Researcher: A phenylalanine follows a pair of acidic residues in a short helix at this site on the target, a JAB domain-containing protein from Lachnospiraceae.

The target sequence is: MSSANYAVSTQMVIDDETKKIKIDKQVLDRIHIFCQIEKGMPEAGGILAGRQNISNSNLIIEHHTEPMYGDYQTRYRFTRKDLGHLSFFQELYNNSNGTIGYVGEWHTHPEDIPQYSMIDLRNWRKIYTKAETNQVQYHLIAGRKAVVIWKYSGKHLCPVKIACIYWEDFV

The starting 70-residue minibinder is: SIKEEAVNLLKEFYGPEIEDQIESIEVEPEVTKRGSPYIPVTIRLKDGDRIIVNIYENGNALIIVIKVVR

Backbone model:
């Protein structure tokens, strides 16, 4: 019995007023694996990296890191401590001659539809301040049922939710 | 039109030459999941591959590329 074989790739595109943001399926698939669907699973996280189109400013999120040995993980907290996250990003940046840049961070929450905490907000402000670039950052929190993405434009501004997409709608 | 939106989205990410590879475009009936309506746009390519662009009311989209293997 023969059947047609298909390779399916789904990409999320977010319309952020002046630019579009595409997230590669590989990144979302890997993040989905870390979602806290079982009671004992710890929060996981990493960084997001990507490239920006020169002509239209569209962003493609192509790379991410995942939990590493030196990171701090509990059910309710992920702290990116392992130097491997920075090393991975530096290698990407150097090998791409600076065309791949930092986008933001991702982590999981044990709730269905996630919301950032005050601790998350404080961390995002610290990241933004240390970057010293004034570039907009996009942070992702993966819940048990949906992924939510916030735009962070400055340390004196609140994050803006720009997407909420359920995992079951994503292929 | 919704067809133009879907094609423009593909051109923005895959380059303008993709338009030359389009065999047909069909706008499917609106679908509502969890109160989030979207319109699927099925784009059939000359090589037999398909691209479905699900366009949401808020301007977000999913691009689903279906490639025939072998």
């Amino acid at each position: 019995m023969s059947s047609a074989n298909y390779a399916v790739s789904t990409q999320m595109v977010i319309d952020d007023e002046t630019k579009k943001i595409k997230i590669d399926k590989q990144v979302l698939d890997r993040i989905h694996i870390f979602c806290q669907i079982e009671k004992g699973m710890p929060e996981a996280g990493g960084i997001l990296a990507g490239r920006q189109n020169i002509s239209n400013s569209n962003l493609i999120i192509e790379h991410h890191t995942e939990p590493m040995y030196g990171d701090y993980q509990t059910r309710y907290r992920f702290t990116r401590k392992d130097l491997g996250h920075l090393s991975f990003f530096q290698e990407l940046y150097n090998n791409s001659n600076g065309t791949i840049g930092y986008v933001g961070e991702w982590h999981t929450h044990p709730e269905d539809i996630p919301q950032y905490s005050m601790i998350d907000l404080r961390n995002w402000r610290k990241i933004y301040t240390k970057a010293e670039t004034n570039q907009v950052q996009y942070h992702l929190i993966a819940g048990r049922k949906a992924v939510v993405i916030w735009k962070y434009s400055g340390k004196h501004l609140c994050p803006v939710k720009i997407a909420c997409i359920y995992w079951e709608d994503f292929v | 039109s919704i067809k133009e939106e879907a094609v423009n989205l593909l051109k923005e990410f895959y380059g303008p030459e993709i338009e030359d590879q389009i065999e047909s475009i069909e706008v499917e009936p609106e679908v509502t999941k969890r109160g989030s309506p979207y319109i699927p746009v099925t784009i059939r390519l000359k090589d037999g591959d398909r691209i479905i662009v699900n366009i949401y009311e808020n301007g977000n989209a999913l691009i689903i590329v279906i490639k025939v293997v072998r």

How do they meet?

Modeller: All structures and binding effects here are computed, so treat them as plausible estimates rather than measurements. The binder's fourth strand pairs, backbone to backbone, along target Asn5 to Val13. Its first helix rests against target Lys20, and a basic loop reaches target Glu168 and Asp169.

Researcher: Does K67R, in the fourth strand, reduce binding?

Modeller: No, predicted binding holds. Either residue pairs with target Ala7 through its backbone, which probably explains the tolerance. The starting sequence remains the working design.

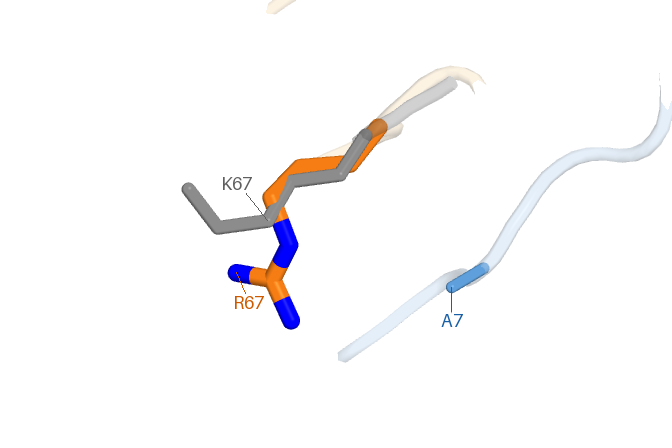
K67R beside target Ala7, with the old side chain gray, the new one orange and target residues blue. Dashes in these pictures mark polar contacts in a single prediction; the text follows the consensus of the predictions, so the two can differ.

Researcher: Is a candidate combining K33E, I63S and K67F likely to gain or lose affinity?

Modeller: It is predicted to lose a great deal, and is dropped. Binder Lys33 originally forms a salt bridge with target Asp169, while Ile63 and Lys67 belong to the paired strand. The candidate cannot be placed reliably, so its contacts are unknown and no single substitution takes the blame.

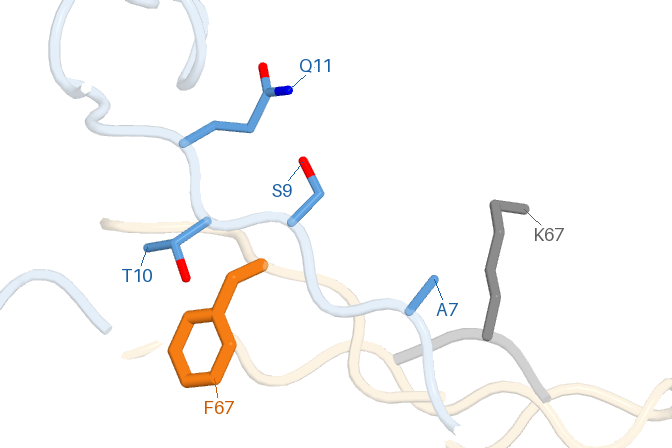
K67F, overlaid on the earlier pose, with target Ala7, Ser9, Thr10 and Gln11.

Researcher: Does V69A, near the binder's tail, tend to improve or spoil binding?

Modeller: Seemingly neither, in the prediction, so valine stays. Alanine gives up packing against target Tyr6 and Ala7 but keeps its contact and backbone hydrogen bond with Asn5.

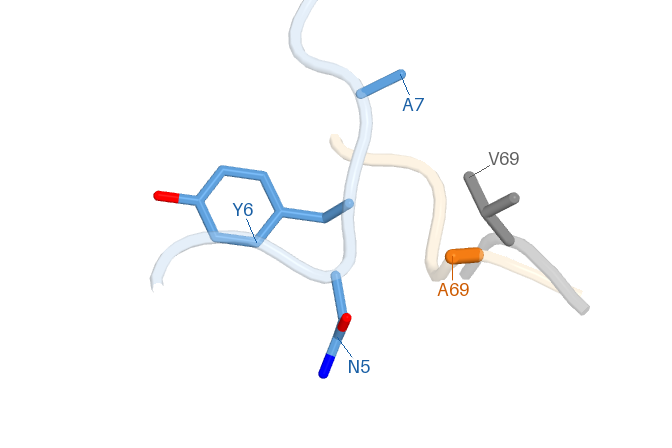
V69A with target Asn5, Tyr6 and Ala7.

Researcher: How does V68N stack up against the working design?

Modeller: Roughly level in predicted binding, and it is not adopted. Both side chains lie against target Tyr6, suggesting that this end of the strand accepts a polar group.

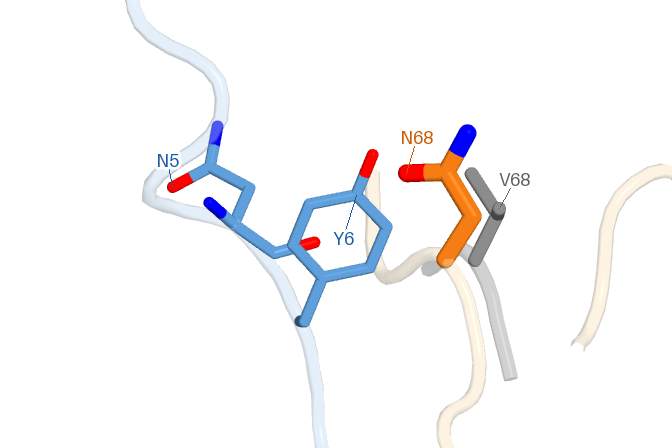
V68N with target Asn5 and Tyr6.

Researcher: What is the expected outcome of I66V?

Modeller: Likely comparable binding, so isoleucine stays. Valine is a carbon shorter but still reaches target Tyr6 and Val8 from the fourth strand.

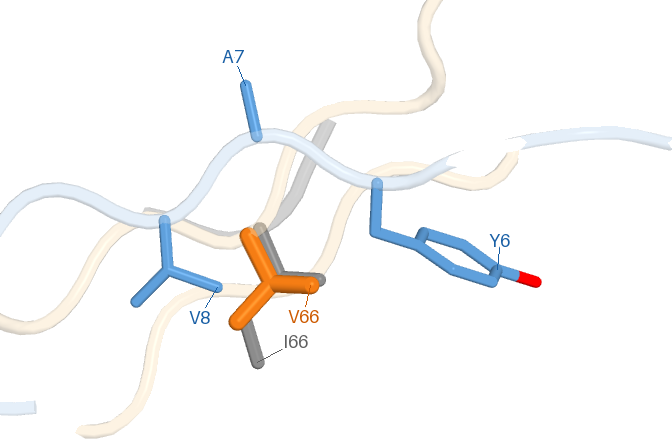
I66V with target Tyr6, Ala7 and Val8.

Researcher: Does E12M, in the first helix, reduce binding?

Modeller: No, modelled binding holds, and the working design is unchanged. Methionine still touches target Lys20 but loses glutamate's salt bridge to it and hydrogen bond to target Asn58. The binder's loop also trades salt bridges for backbone hydrogen bonds, so losses may be offset.

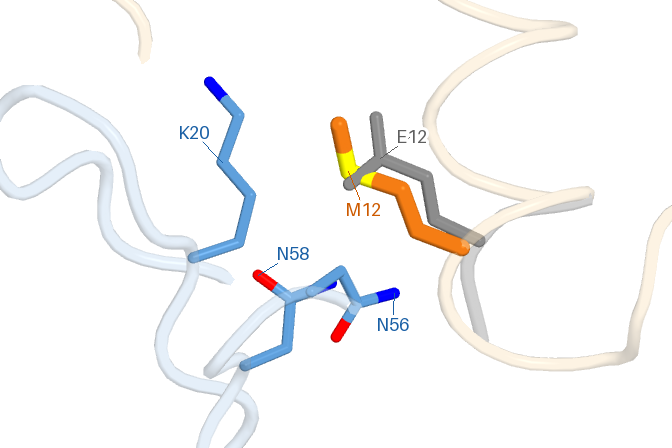
E12M with target Lys20, Asn56 and Asn58.

Researcher: Is I63Y likely to gain or lose affinity?

Modeller: A large loss is predicted, so isoleucine stays. Binder Ile63 pairs with the backbone of target Gln11 and nestles against Val13. With tyrosine, no dependable arrangement emerges; perhaps the ring is too bulky to let the strands meet.

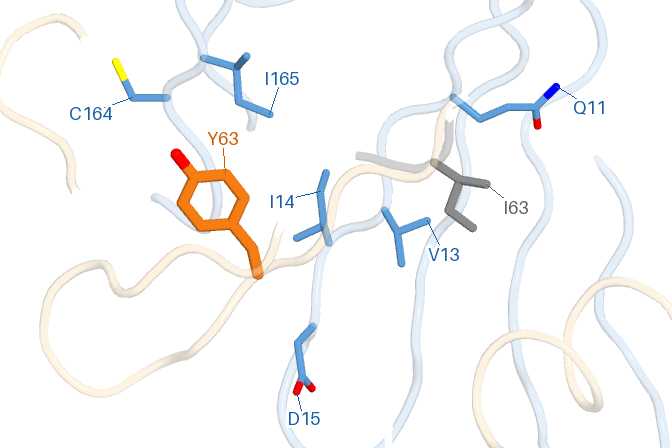
I63Y, overlaid on the earlier pose, near target Gln11, Val13, Ile14 and Asp15.

Researcher: Does L62M tend to improve or spoil binding?

Modeller: It is predicted to improve it, and joins the working design. This strand position keeps its contact with target Thr10 and exchanges Met12 for Phe170. Methionine's longer, flexible chain plausibly suits that aromatic ring, although binder Arg34 loses its salt bridge to target Asp169.

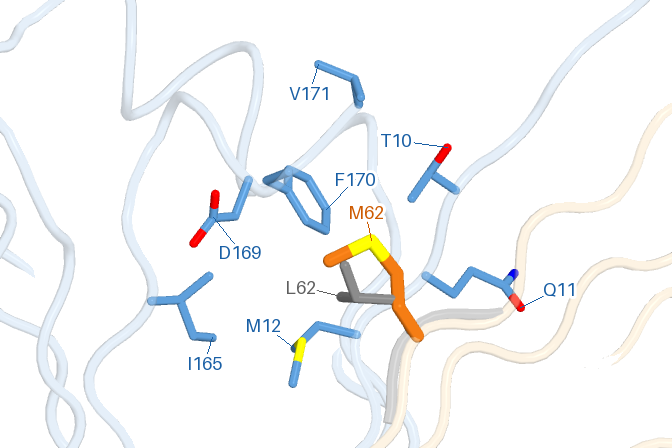
L62M among target residues including Thr10, Met12 and Phe170.

Researcher: How does M62H compare with the working design?

Modeller: Far behind in predicted binding, so methionine stays. Histidine touches target Met12 but leaves Thr10 and Phe170, and regained loop salt bridges do not compensate. A rigid, polar ring seems to suit this spot less than either leucine or methionine.

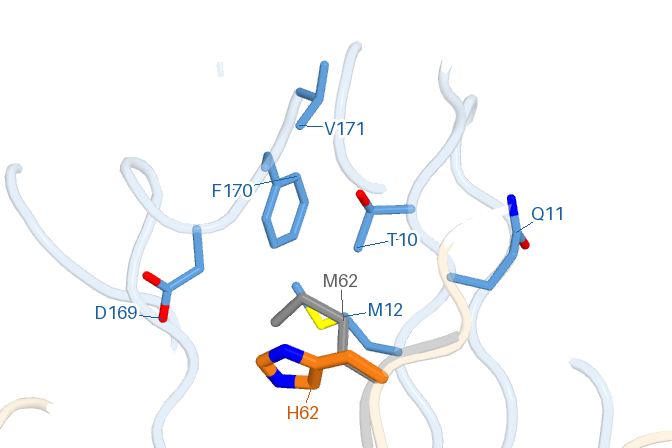
M62H among target residues including Thr10, Met12 and Phe170.

Researcher: Report the expected outcome of Y14L, N60S and I63H together.

Modeller: Binding is expected to be severely impaired, and none is kept. In the working design, binder Tyr14 hydrogen-bonds to target Gln11, binder Asn60 contacts target Ile14 and Asp15, and binder Ile63 meets target Val13. The candidate has no trustworthy placement. Replacing Ile63 is a suspect, given I63Y, but is not isolated here.

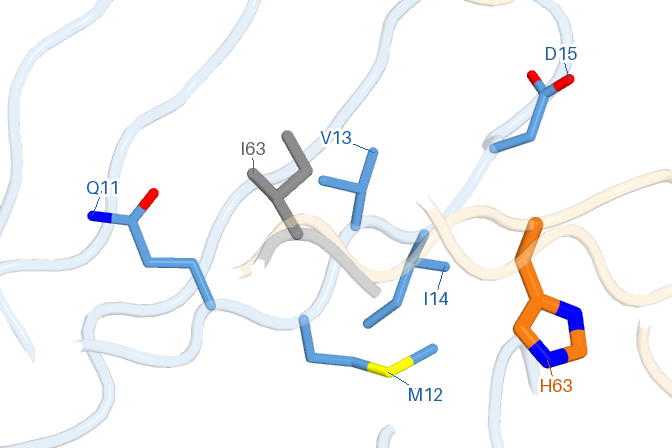
I63H, overlaid on the earlier pose, with target Gln11 through Asp15.

Researcher: Does F13M, in the first helix, reduce binding?

Modeller: No, computed binding holds, though phenylalanine stays. Its ring contacts target Val13, Lys20, Lys22, Asn58 and Ile60, whereas methionine meets only Gln11 and Lys22. Salt bridges gained between the binder's loop and target Asp169 may compensate.

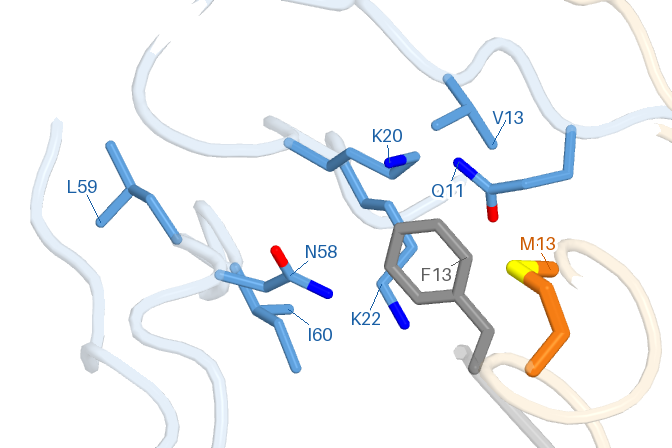
F13M near target Gln11, Val13, Lys20, Lys22, Asn58 and Ile60.

Researcher: Assess whether E12S is likely to gain or lose affinity.

Modeller: A gain is predicted, and it is carried forward. Serine forfeits the salt bridge to target Lys20, keeps a hydrogen bond to Asn58, and adds backbone hydrogen bonds with Asn56 and Asn58. Being shorter than glutamate or methionine, it may let the helix settle closer.

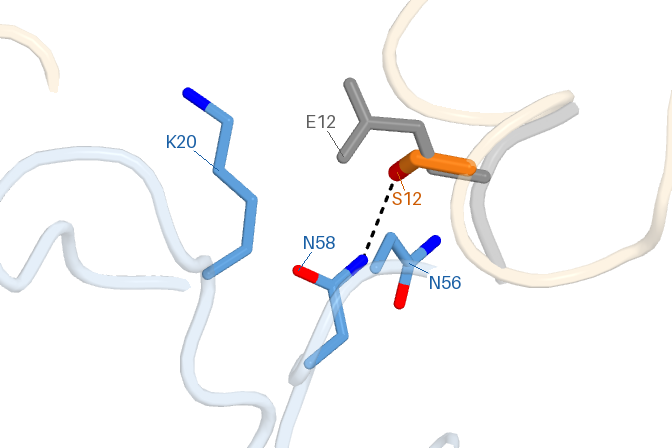
E12S with target Lys20, Asn56 and Asn58.

Researcher: Do N60L, V65T and K67R together tend to improve or spoil binding?

Modeller: The prediction suggests neither, so the working design stands. Binder position 60 moves from target Ile14 to Met12 and Ile165, hydrophobic company for leucine. Further along the strand, Thr65 and Arg67 preserve the backbone pairing with target Ser9 and Ala7.

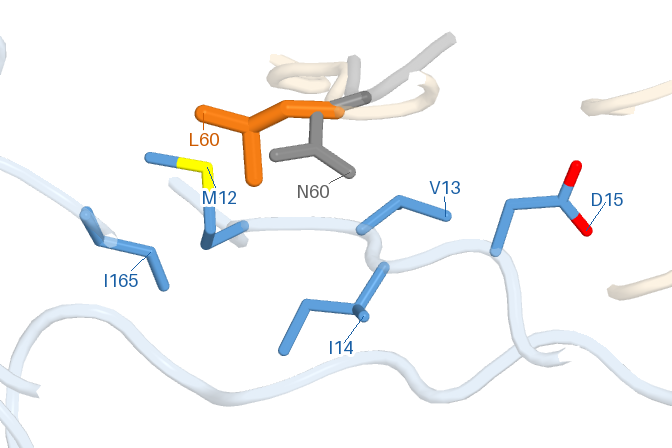
N60L with target Met12 through Asp15 and Ile165.

Researcher: How does a candidate with P40A, N60L and V65T stack up?

Modeller: Ahead in predicted binding, and it becomes the working design. Binder Leu60 meets target Ile165 instead of Ile14, Thr65 keeps its pairing with target Ser9, and binder Thr32 replaces Ser36 in bonding to target Asp169. Position 40, in the binder's second strand, makes no lasting target contact either way. Removing proline might relax that strand, but this candidate also differs from the previous one in lacking K67R, so the credit stays with the combination.

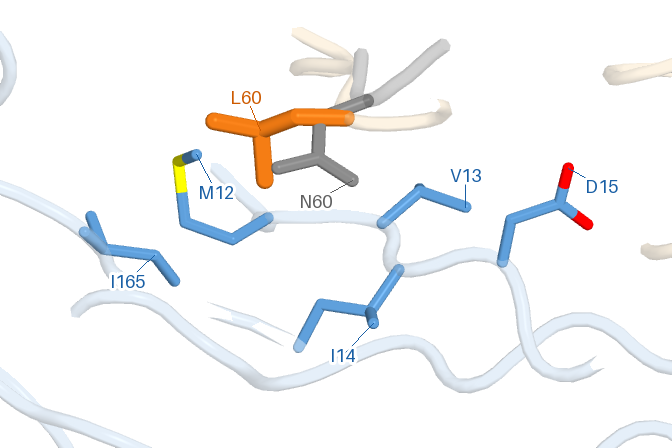
N60L beside target Met12, Val13, Ile14, Asp15 and Ile165.

Researcher: What is expected of R34E, A61F and K67R together?

Modeller: Binding is expected to be impaired, so none is kept. Binder Arg34 lies against target Tyr166, Glu168 and Asp169, with a salt bridge to Asp169. Glutamate loses that bridge and puts a negative charge beside Glu168. Binder Phe61 and Arg67 keep their backbone pairing, and Phe61 adds contact with target Val13, but binder Gly59 loses its bond to target Asp15. Repulsion is a plausible cause, though not separable from the other changes.

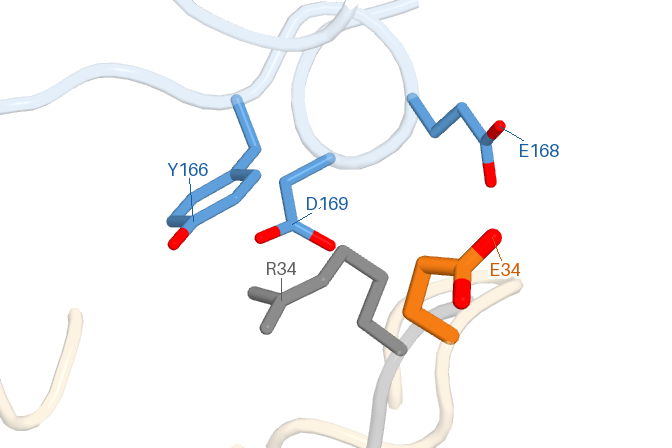
R34E with target Tyr166, Glu168 and Asp169.

Researcher: Does F13L reduce binding?

Modeller: Yes, predicted binding falls sharply, so phenylalanine stays. Leucine retains target Lys20 and Lys22 but loses Val13, Asn58 and Ile60, and binder Ser12 loses a hydrogen bond to target Asn58. Methionine also sheds contacts yet is tolerated in an earlier background, so lost packing alone does not explain this.

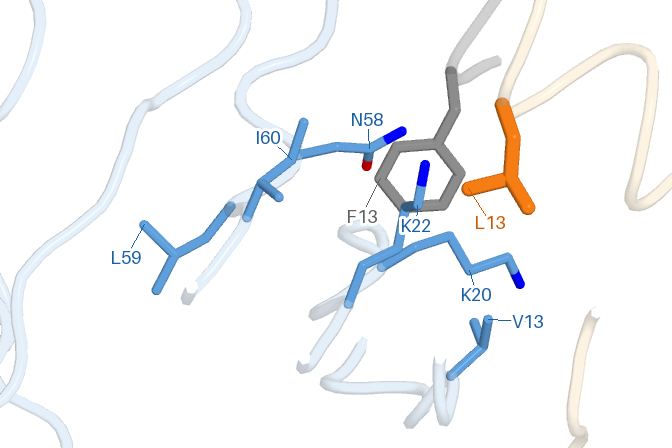
F13L near target Val13, Lys20, Lys22, Asn58 and Ile60.

Researcher: Which design is best overall?

Modeller: The one carrying E12S, P40A, N60L, L62M and V65T. It is predicted to bind far better than the start, with a confidently modelled interface.

Its sequence is: SIKEEAVNLLKSFYGPEIEDQIESIEVEPEVTKRGSPYIAVTIRLKDGDRIIVNIYENGLAMIITIKVVR

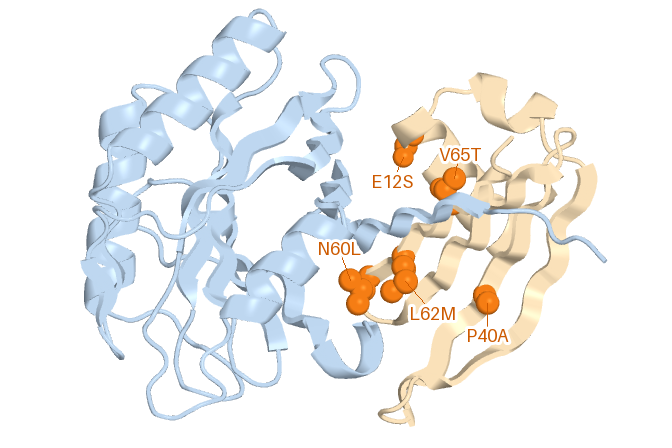
The final complex, with the target pale blue, the binder pale orange and side chains that differ from the start as orange spheres.

Researcher: What does this target want from a binder?

Modeller: The predictions favor backbone pairing along target Asn5 to Asp15, with isoleucine at binder position 63 against target Val13 and a flexible, hydrophobic methionine at 62 reaching target Phe170. Leucine at 60, beside target Ile165, is supported only in combination. In the binder's helix, they favor a small, polar serine at 12 and phenylalanine at 13, where methionine may also serve. Arginine at 34 complements the target's acidic helix, while positions 66 to 69 tolerate the modest changes tried.

They disfavor histidine at binder position 62, tyrosine at 63 and leucine at 13. On the weaker evidence of combined substitutions, they also argue against polar residues at 63 and acidic ones at 33 or 34.